# Nanobody designs against a Rhodoferax DUF1653 domain-containing protein

Target sequence: MPPIPLNPDQCKPGVQLRHYKGGLYTVVGTCLIEATLELGVLYKPLQGDKQDTVWMRPLADMQEMVSTENGTVPRFVVIAEAE

Starting nanobody, numbered sequentially along the chain: QVQLVESGGGPVEAGGSLRLSCAASGRTSSIKIMAWFRQAPGKEREFLSVLYLDHDLKSIADSVKGRFTMSRDPAKITVYLQMNGLKPEDTAVYYCAAANRIGGRNAGLGSAYDDWGQGTQVTVSS

Co-folded model of the target and the binder:
Amino acid sequence: MPPIPLNPDQCKPGVQLRHYKGGLYTVVGTCLIEATLELGVLYKPLQGDKQDTVWMRPLADMQEMVSTENGTVPRFVVIAEAE
Amino acid sequence: QVQLVESGGGPVEAGGSLRLSCAASGRTSSIKIMAWFRQAPGKEREFLSVLYLDHDLKSIADSVKGRFTMSRDPAKITVYLQMNGLKPEDTAVYYCAAANRIGGRNAGLGSAYDDWGQGTQVTVSS
């Protein structure tokens, strides 16, 4: 499927993401950031094994536009939705 | 364009219980977050609880943890605040609030919310 923007309703286990530098990840869940009560997205490398570290970013950070040599692009895009 | 109506307030004796409801109407499909706040006379508005509707994530303020519980009706955009073990210091106007977006703001602050109800009075006698 074509890449689509990461929206709040797509922060579900099994959704696959691409970072603007090319890394591939899968969402494993969501959380609340205790200090701000903002939504946090939990994700891990798509190609990693089950021992890989789970990372967290605020959803707003994952949606930010990033300046690159080839233009301004979202930090993450969705490349596959959860089944 | 979202209307919120709180109900279920009233007088109650200390140690008693009340269940507040907040019914949403209008463009309710856009609501992403709902929260409860309260304001006692002469005090700043206090955050009580938040619920992220699509993620089923919630938080409750430490000051009322163990006594208050936020929940929702799965069939409609209605949230509840169950209040047990009520104390005179819980006397306040209780407000429901809603936001149509997630992120970029502290959800424990009133400024994160787009729509507010008019409030329902809770009065706890000793």
């Amino acid at each position: 499927m074509p890449p689509i923007p990461l929206n709040p309703d797509q922060c579900k286990p099994g959704v696959q993401l691409r970072h603007y530098k090319g890394g591939l990840y899968t969402v494993v869940g969501t959380c609340l950031i205790e200090a701000t009560l903002e939504l946090g997205v939990l994700y891990k490398p798509l190609q990693g094994d089950k021992q890989d570290t789970v990372w967290m970013r605020p959803l707003a950070d994952m949606q930010e536009m990033v300046s690159t040599e080839n233009g301004t692009v979202p930090r993450f895009v969705v490349i596959a939705e959860a089944e | 364009q979202v209307q919120l109506v709180e109900s279920g307030g009233g007088p109650v004796e200390a140690g008693g219980s009340l269940r507040l409801s907040c019914a949403a109407s209008g463009r309710t499909s856009s609501i992403k977050i709902m929260a409860w706040f309260r304001q006692a006379p002469g005090k700043e508005r206090e955050f009580l609880s938040v619920l992220y509707l699509d993620h089923d994530l919630k938080s409750i303020a430490d000051s009322v943890k163990g006594r208050f519980t936020m929940s929702r009706d799965p069939a409609k955009i209605t949230v509840y605040l169950q209040m047990n073990g009520l104390k005179p210091e819980d006397t306040a106007v209780y407000y429901c609030a809603a936001a149509n977006r997630i992120g970029g703001r502290n959800a424990g602050l009133g400024s994160a919310y787009d729509d507010w109800g008019q409030g329902t009075q809770v009065t706890v006698s000793s």

All structures and effects on binding are computational predictions, not measurements.

## Design 1: Y52R/S59T/N106I

Y52R/S59T/N106I is predicted to be detrimental to binding. In the starting design, binder Y52 in CDR2 lies against target L32 and L39 and hydrogen-bonds to the L37 backbone. The variant has no reliable pose, possibly because a charged arginine suits these leucines poorly. The starting design remains the baseline.

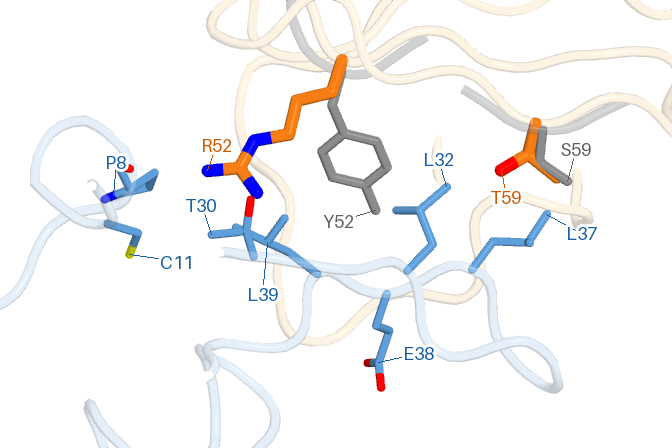
Y52R/S59T overlaid on the earlier pose near target L32, L37 and L39, with old side chains gray, new ones orange and target residues blue. Dashes in these pictures mark polar contacts in a single prediction; the discussion ignores those that don't recur across predictions.

## Design 2: D54S/A107M/G108R

D54S/A107M/G108R is predicted to outperform the baseline by a wide margin. In CDR3, binder G108 only grazes the target, whereas R108 hydrogen-bonds to the backbone of target E34 and A35 and packs against L37. Binder M107 keeps alanine's backbone hydrogen bond to target T36 and its L37 contact, while D54S removes a negative charge near target D9.

Elsewhere, binder V50 and S59 now meet target L37 and binder Y52 bonds to the L39 backbone, though binder H55 loses target T30. The arginine's grip on the loop is a plausible, unisolated source of the gain. All three edits enter the baseline.

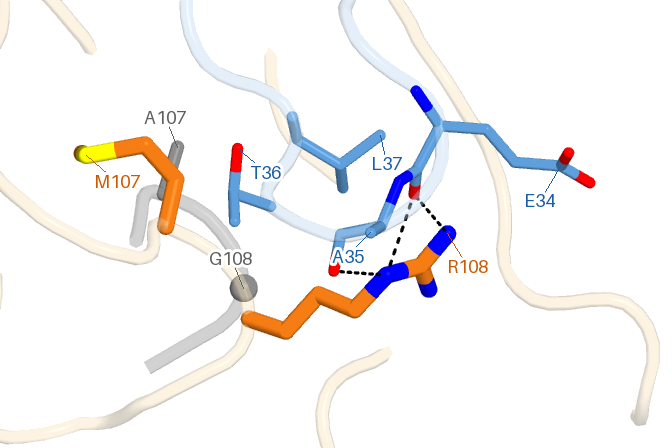
G108R/A107M beside target E34, A35, T36 and L37.

## Design 3: S54D/L57Y/G104L

Introduced into the baseline, S54D/L57Y/G104L is a large predicted setback. Binder L57 normally rests on target T30, C31 and L32, and the backbone of binder G104 bonds to target E38. No dependable pose emerges, so crowding at either site, or the acid restored near target D9, is only a possible cause.

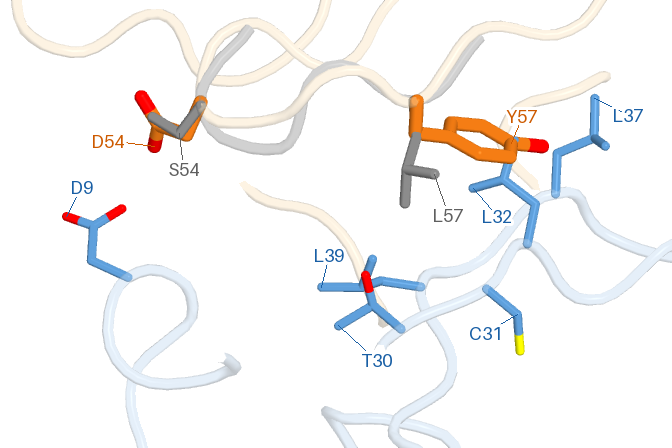
L57Y/S54D overlaid on the earlier pose near target D9, T30, C31 and L32.

## Design 4: L57K/G104R/N106K

If L57K/G104R/N106K is applied, predicted binding drops sharply. The edits place positive charges at binder positions that contact target T30 to L32, E38 and T36, respectively. The pose becomes uncertain, and any attraction to target E38 apparently fails to compensate for replacing these uncharged residues.

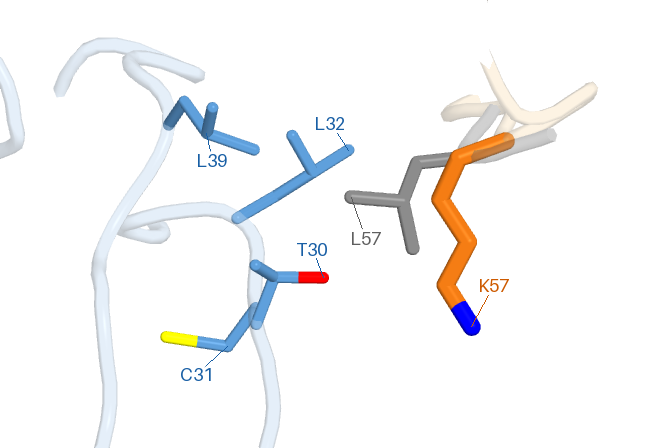
L57K overlaid on the earlier pose near target T30, C31 and L32.

## Design 5: L57F/R105M

With L57F/R105M, binding is expected to weaken. Binder F57 keeps leucine's contacts and also reaches target L39, but binder Y52 loses its packing on that residue. Binder position 105 stays peripheral with either side chain. The larger ring may compete with Y52, although removing a positive charge near target E38 could also matter.

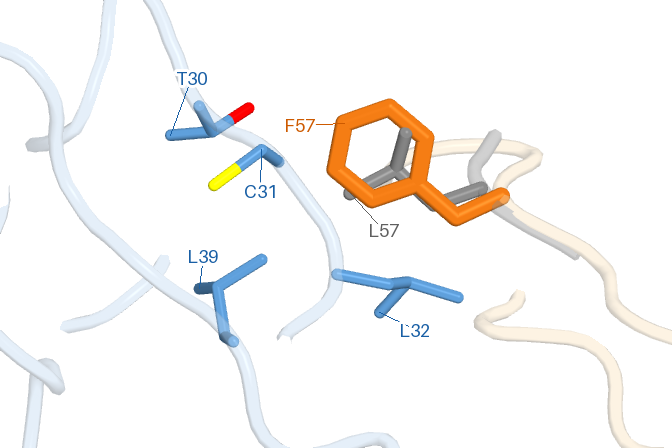
L57F beside target T30, C31, L32 and L39.

## Design 6: G104Q/N106H/M107F

G104Q/N106H/M107F is predicted to be strongly detrimental. All three binder positions keep their contacts, and F107 adds one with target E38. Binder I102 shifts from target L39 to L59, while binder Y52 and H55 gain packing on target E38 and T30. These contacts do not explain the loss.

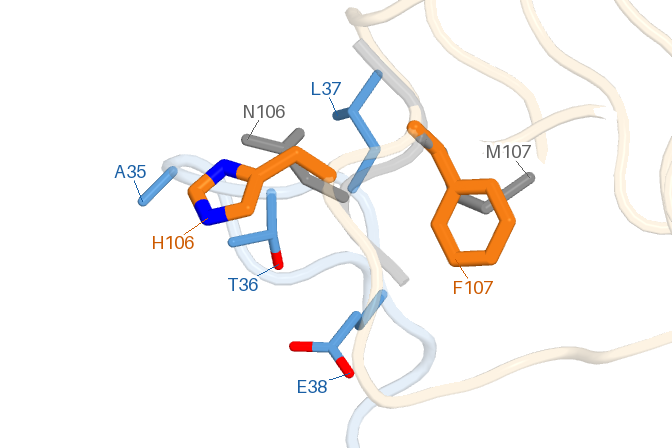
M107F/N106H beside target T36, L37 and E38.

## Design 7: H55P/S59G/N106S

H55P/S59G/N106S is predicted to outperform the baseline. Binder P55 gives up histidine's packing and hydrogen bond at target P8, keeps L39 and gains T30. Binder G59 loses serine's contact with target L37, while binder S106 still meets target T36. The contacts offer no clear reason for the gain, though proline may stiffen CDR2 in a useful shape. The three edits are carried forward.

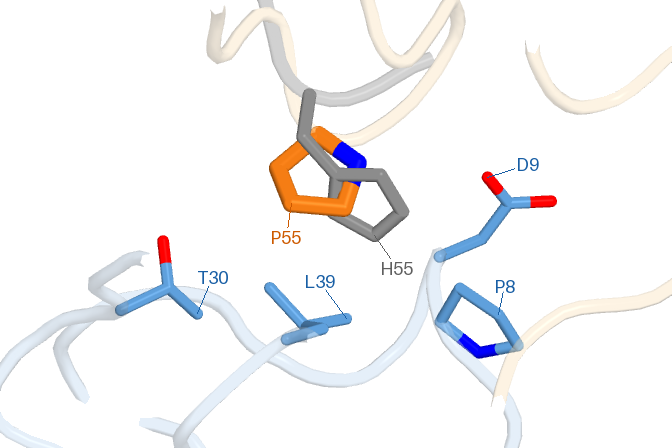
H55P beside target P8, T30 and L39.

## Design 8: S54T/P55F

S54T/P55F is a predicted setback for binding. In the current baseline, binder S54 hydrogen-bonds to target D9, which T54 only brushes. Binder F55 adds target P8 and C11 to proline's contacts. The extra packing may not repay the lost bond or the lost rigidity of proline.

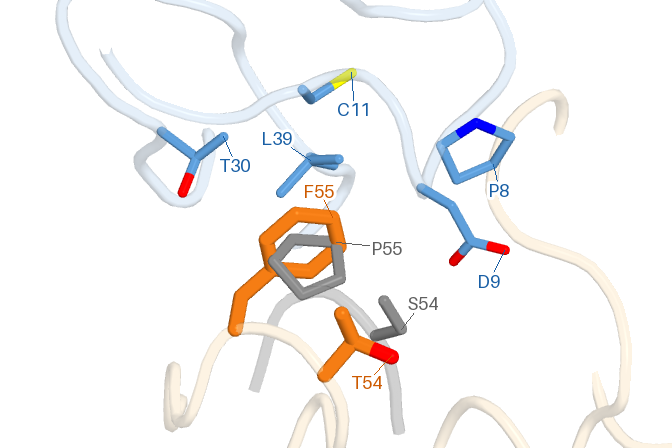
P55F/S54T beside target P8, D9, C11, T30 and L39.

## Design 9: M107N/R108S

If M107N/R108S is applied, predicted binding falls steeply. Both baseline residues cover target L37, and serine is too short to reproduce the arginine's reach to the backbone of target E34 and A35. The variant cannot be placed with confidence, consistent with this pair anchoring CDR3.

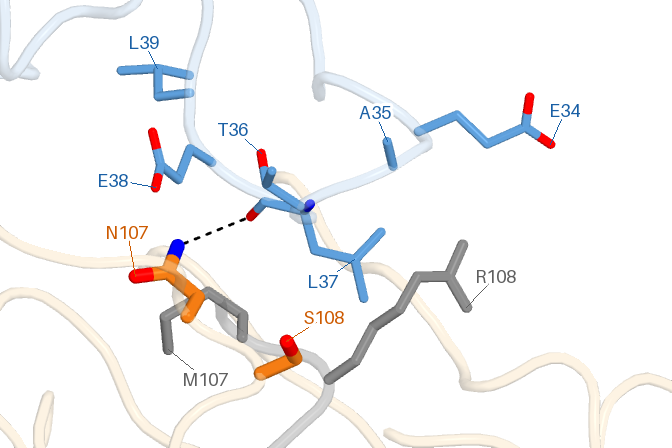
M107N/R108S beside target E34, A35, T36 and L37.

## Design 10: Y52S/G103A

With Y52S/G103A, binding is expected to weaken greatly. Binder G103 makes only marginal contact, but binder Y52 packs on target L32 and L39 and bonds to the backbone of L37 and L39. No reliable pose remains. Serine retains a hydroxyl but lacks the ring that positions it, making Y52S the likelier cause.

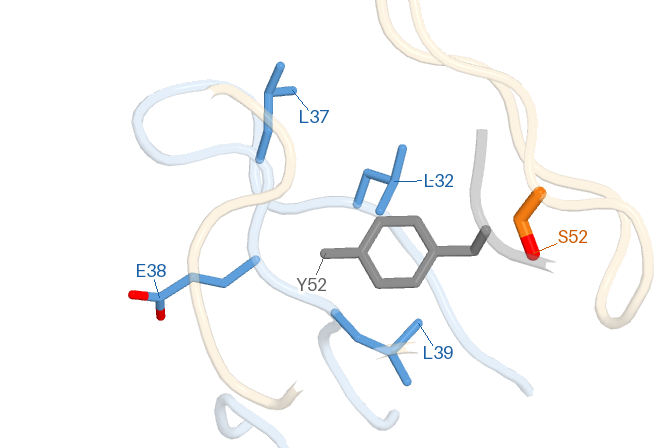
Y52S beside target L32, L37 and L39.

## Design 11: K32L/D56G

K32L/D56G is predicted to be beneficial. Neither binder position, 32 in CDR1 or 56 in CDR2, contacts the target consistently before or after the edit. Binder I102 moves from target L39 to L59. Direct contacts do not account for the gain, which may arise through loop shape or the removal of two charges. Both edits join the baseline.

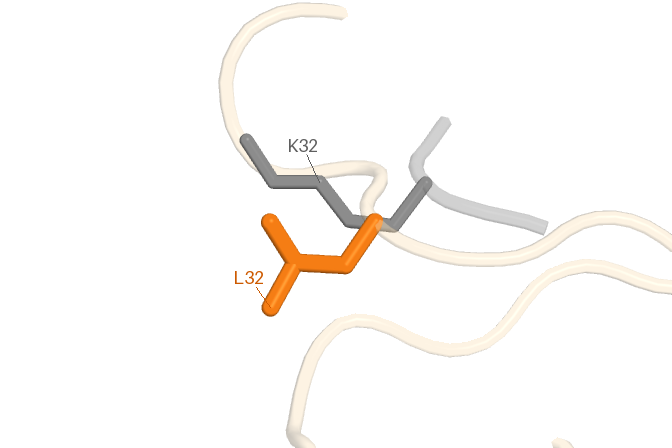
K32L, with no target residue close enough to be drawn.

## Design 12: P55F/M107S/R108E

P55F/M107S/R108E is predicted to underperform the baseline severely. Besides replacing the proline against target T30 and L39, it shrinks binder residue 107 beside target L37 and reverses the charge at binder 108. Glutamate cannot donate arginine's hydrogen bonds and may be repelled by target E34, which could explain why no credible pose is found.

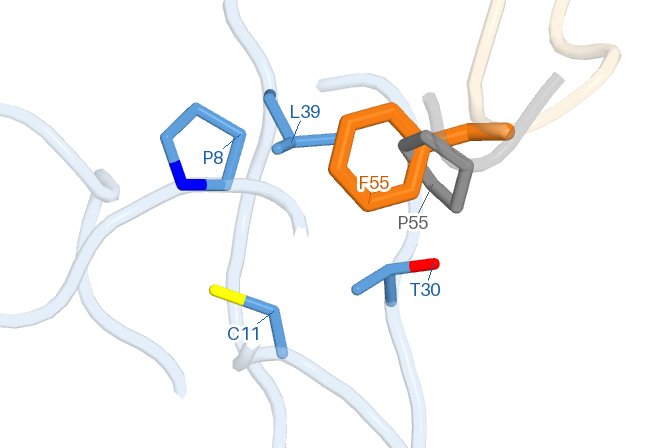
P55F beside target P8, C11, T30 and L39.

## Design 13: S54N/L57M/R108G

S54N/L57M/R108G is a large predicted setback. Binder N54 preserves the hydrogen bond to target D9, and binder M57 keeps leucine's contacts while adding target L39. Binder G108, however, loses the bonds to target E34 and A35 and the packing on L37, so R108G is the most likely cause.

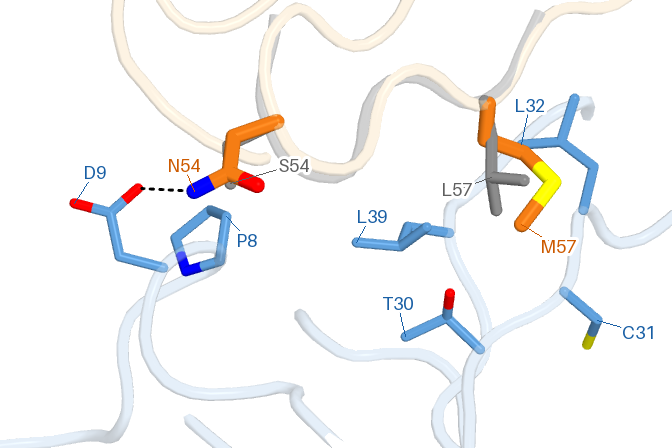
L57M/S54N beside target D9, T30, C31, L32 and L39.

## Design 14: P55F/R108A

If P55F/R108A is applied, predicted binding goes down sharply. Binder F55 again adds target P8 and C11, and binder I102 regains target L39, but binder A108 hardly reaches the target loop. P55F accompanies a smaller loss in design 8, where R108 is intact, which again points to the arginine.

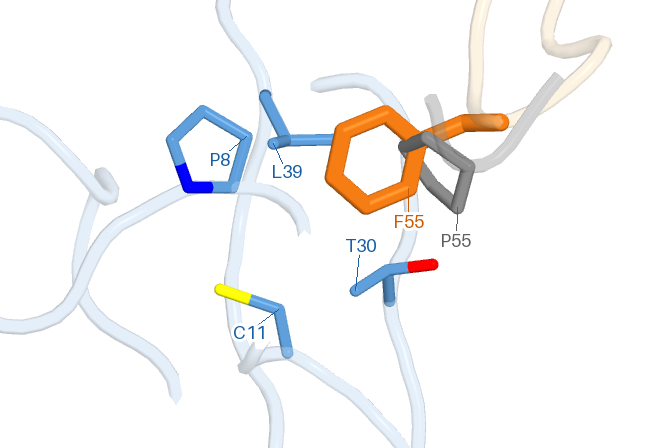
P55F beside target P8, C11, T30 and L39.

## Design 15: Y52D/R105S

With Y52D/R105S, binding is expected to become much weaker. Binder R105 only skims target E38, whereas binder Y52 now packs against it as well as L32 and L39. Aspartate would bring a short, negative side chain to these leucines and the acidic E38, a likely reason that the pose is unresolved.

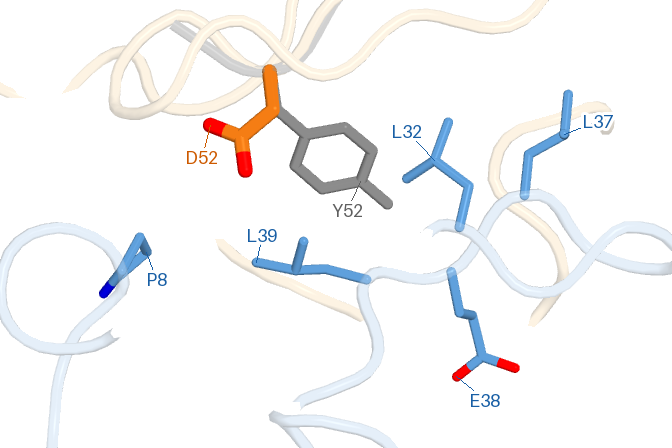
Y52D overlaid on the earlier pose near target L32, L37, E38 and L39.

## Design 16: Y52F/S106D

Y52F/S106D is predicted to be detrimental. Binder F52 keeps the ring contacts and packs on target L37, but without the hydroxyl it loses both backbone hydrogen bonds. Binder D106 still meets target T36 and binder M107 gains target E38, while binder R108 loses its bond to target E34. Alongside the arginine, serine and aspartate variants, this suggests that the ring at 52 supports the pose and the hydroxyl strengthens it, though S106D may share in the loss.

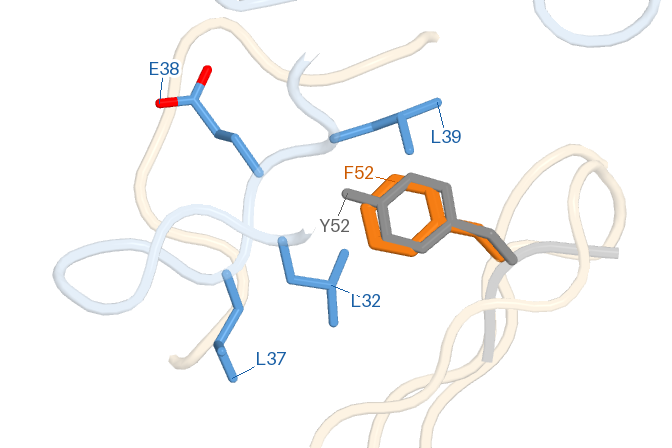
Y52F beside target L32, L37, E38 and L39.

## Design 17: V50A/S54I/L57Q

V50A/S54I/L57Q is predicted to fall far below the baseline. Binder A50 largely withdraws from target L37, binder I54 trades the hydrogen bond to target D9 for simple packing, and binder I102 loses target P8. Binder Q57 gains a bond to the target T30 backbone and still meets C31 and L32, which apparently does not offset the combined losses.

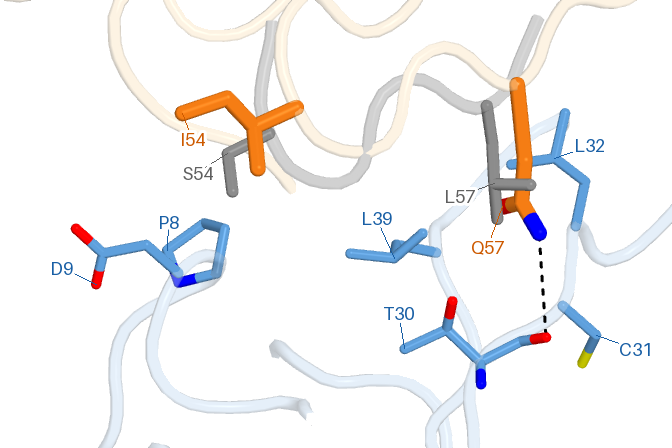
L57Q/S54I beside target D9, T30, C31 and L32.

## The final design and what the target favors

Design 11 is the best overall, with a confidently modelled interface and far better predicted binding than the start. It carries K32L/D54S/H55P/D56G/S59G/N106S/A107M/G108R.

Final sequence: QVQLVESGGGPVEAGGSLRLSCAASGRTSSILIMAWFRQAPGKEREFLSVLYLSPGLKGIADSVKGRFTMSRDPAKITVYLQMNGLKPEDTAVYYCAAANRIGGRSMRLGSAYDDWGQGTQVTVSS

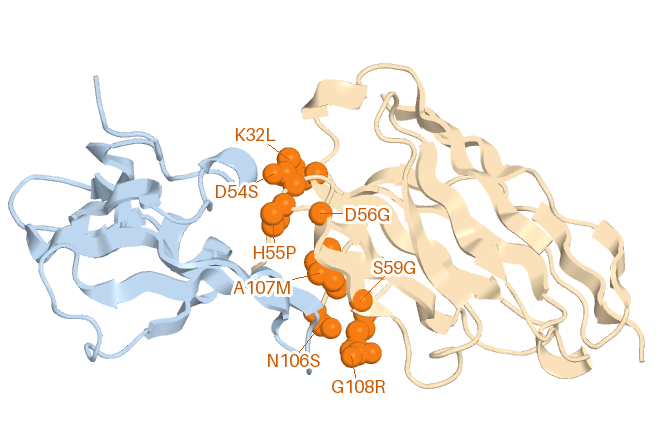
The whole final complex, with the target pale blue, the binder pale orange and side chains that differ from the start as orange spheres.

The predictions favor a binder that covers target L32, L37 and L39 with nonpolar surface and hydrogen-bonds to the backbone of target residues 34 to 39. Binder Y52 and R108 appear central, each supplying both packing and hydrogen bonds. Every design replacing either fares worse, although always with other edits present. Binder F47, V50 and M107 complete the cover on target L37, and binder I102 rests on target P8, L59 and A60.

Around this core, the predictions favor a small hydrogen-bond donor at binder 54 for target D9, proline at 55 against target T30 and L39, and leucine at 57 along target T30 to L32. In CDR3 they favor glycine at 104, whose backbone bonds to target E38, and serine at 106 beside target T36. They argue against small or charged residues at 52, short or acidic ones at 108, and added bulk at 55, 57 or 104, even where it creates new contacts.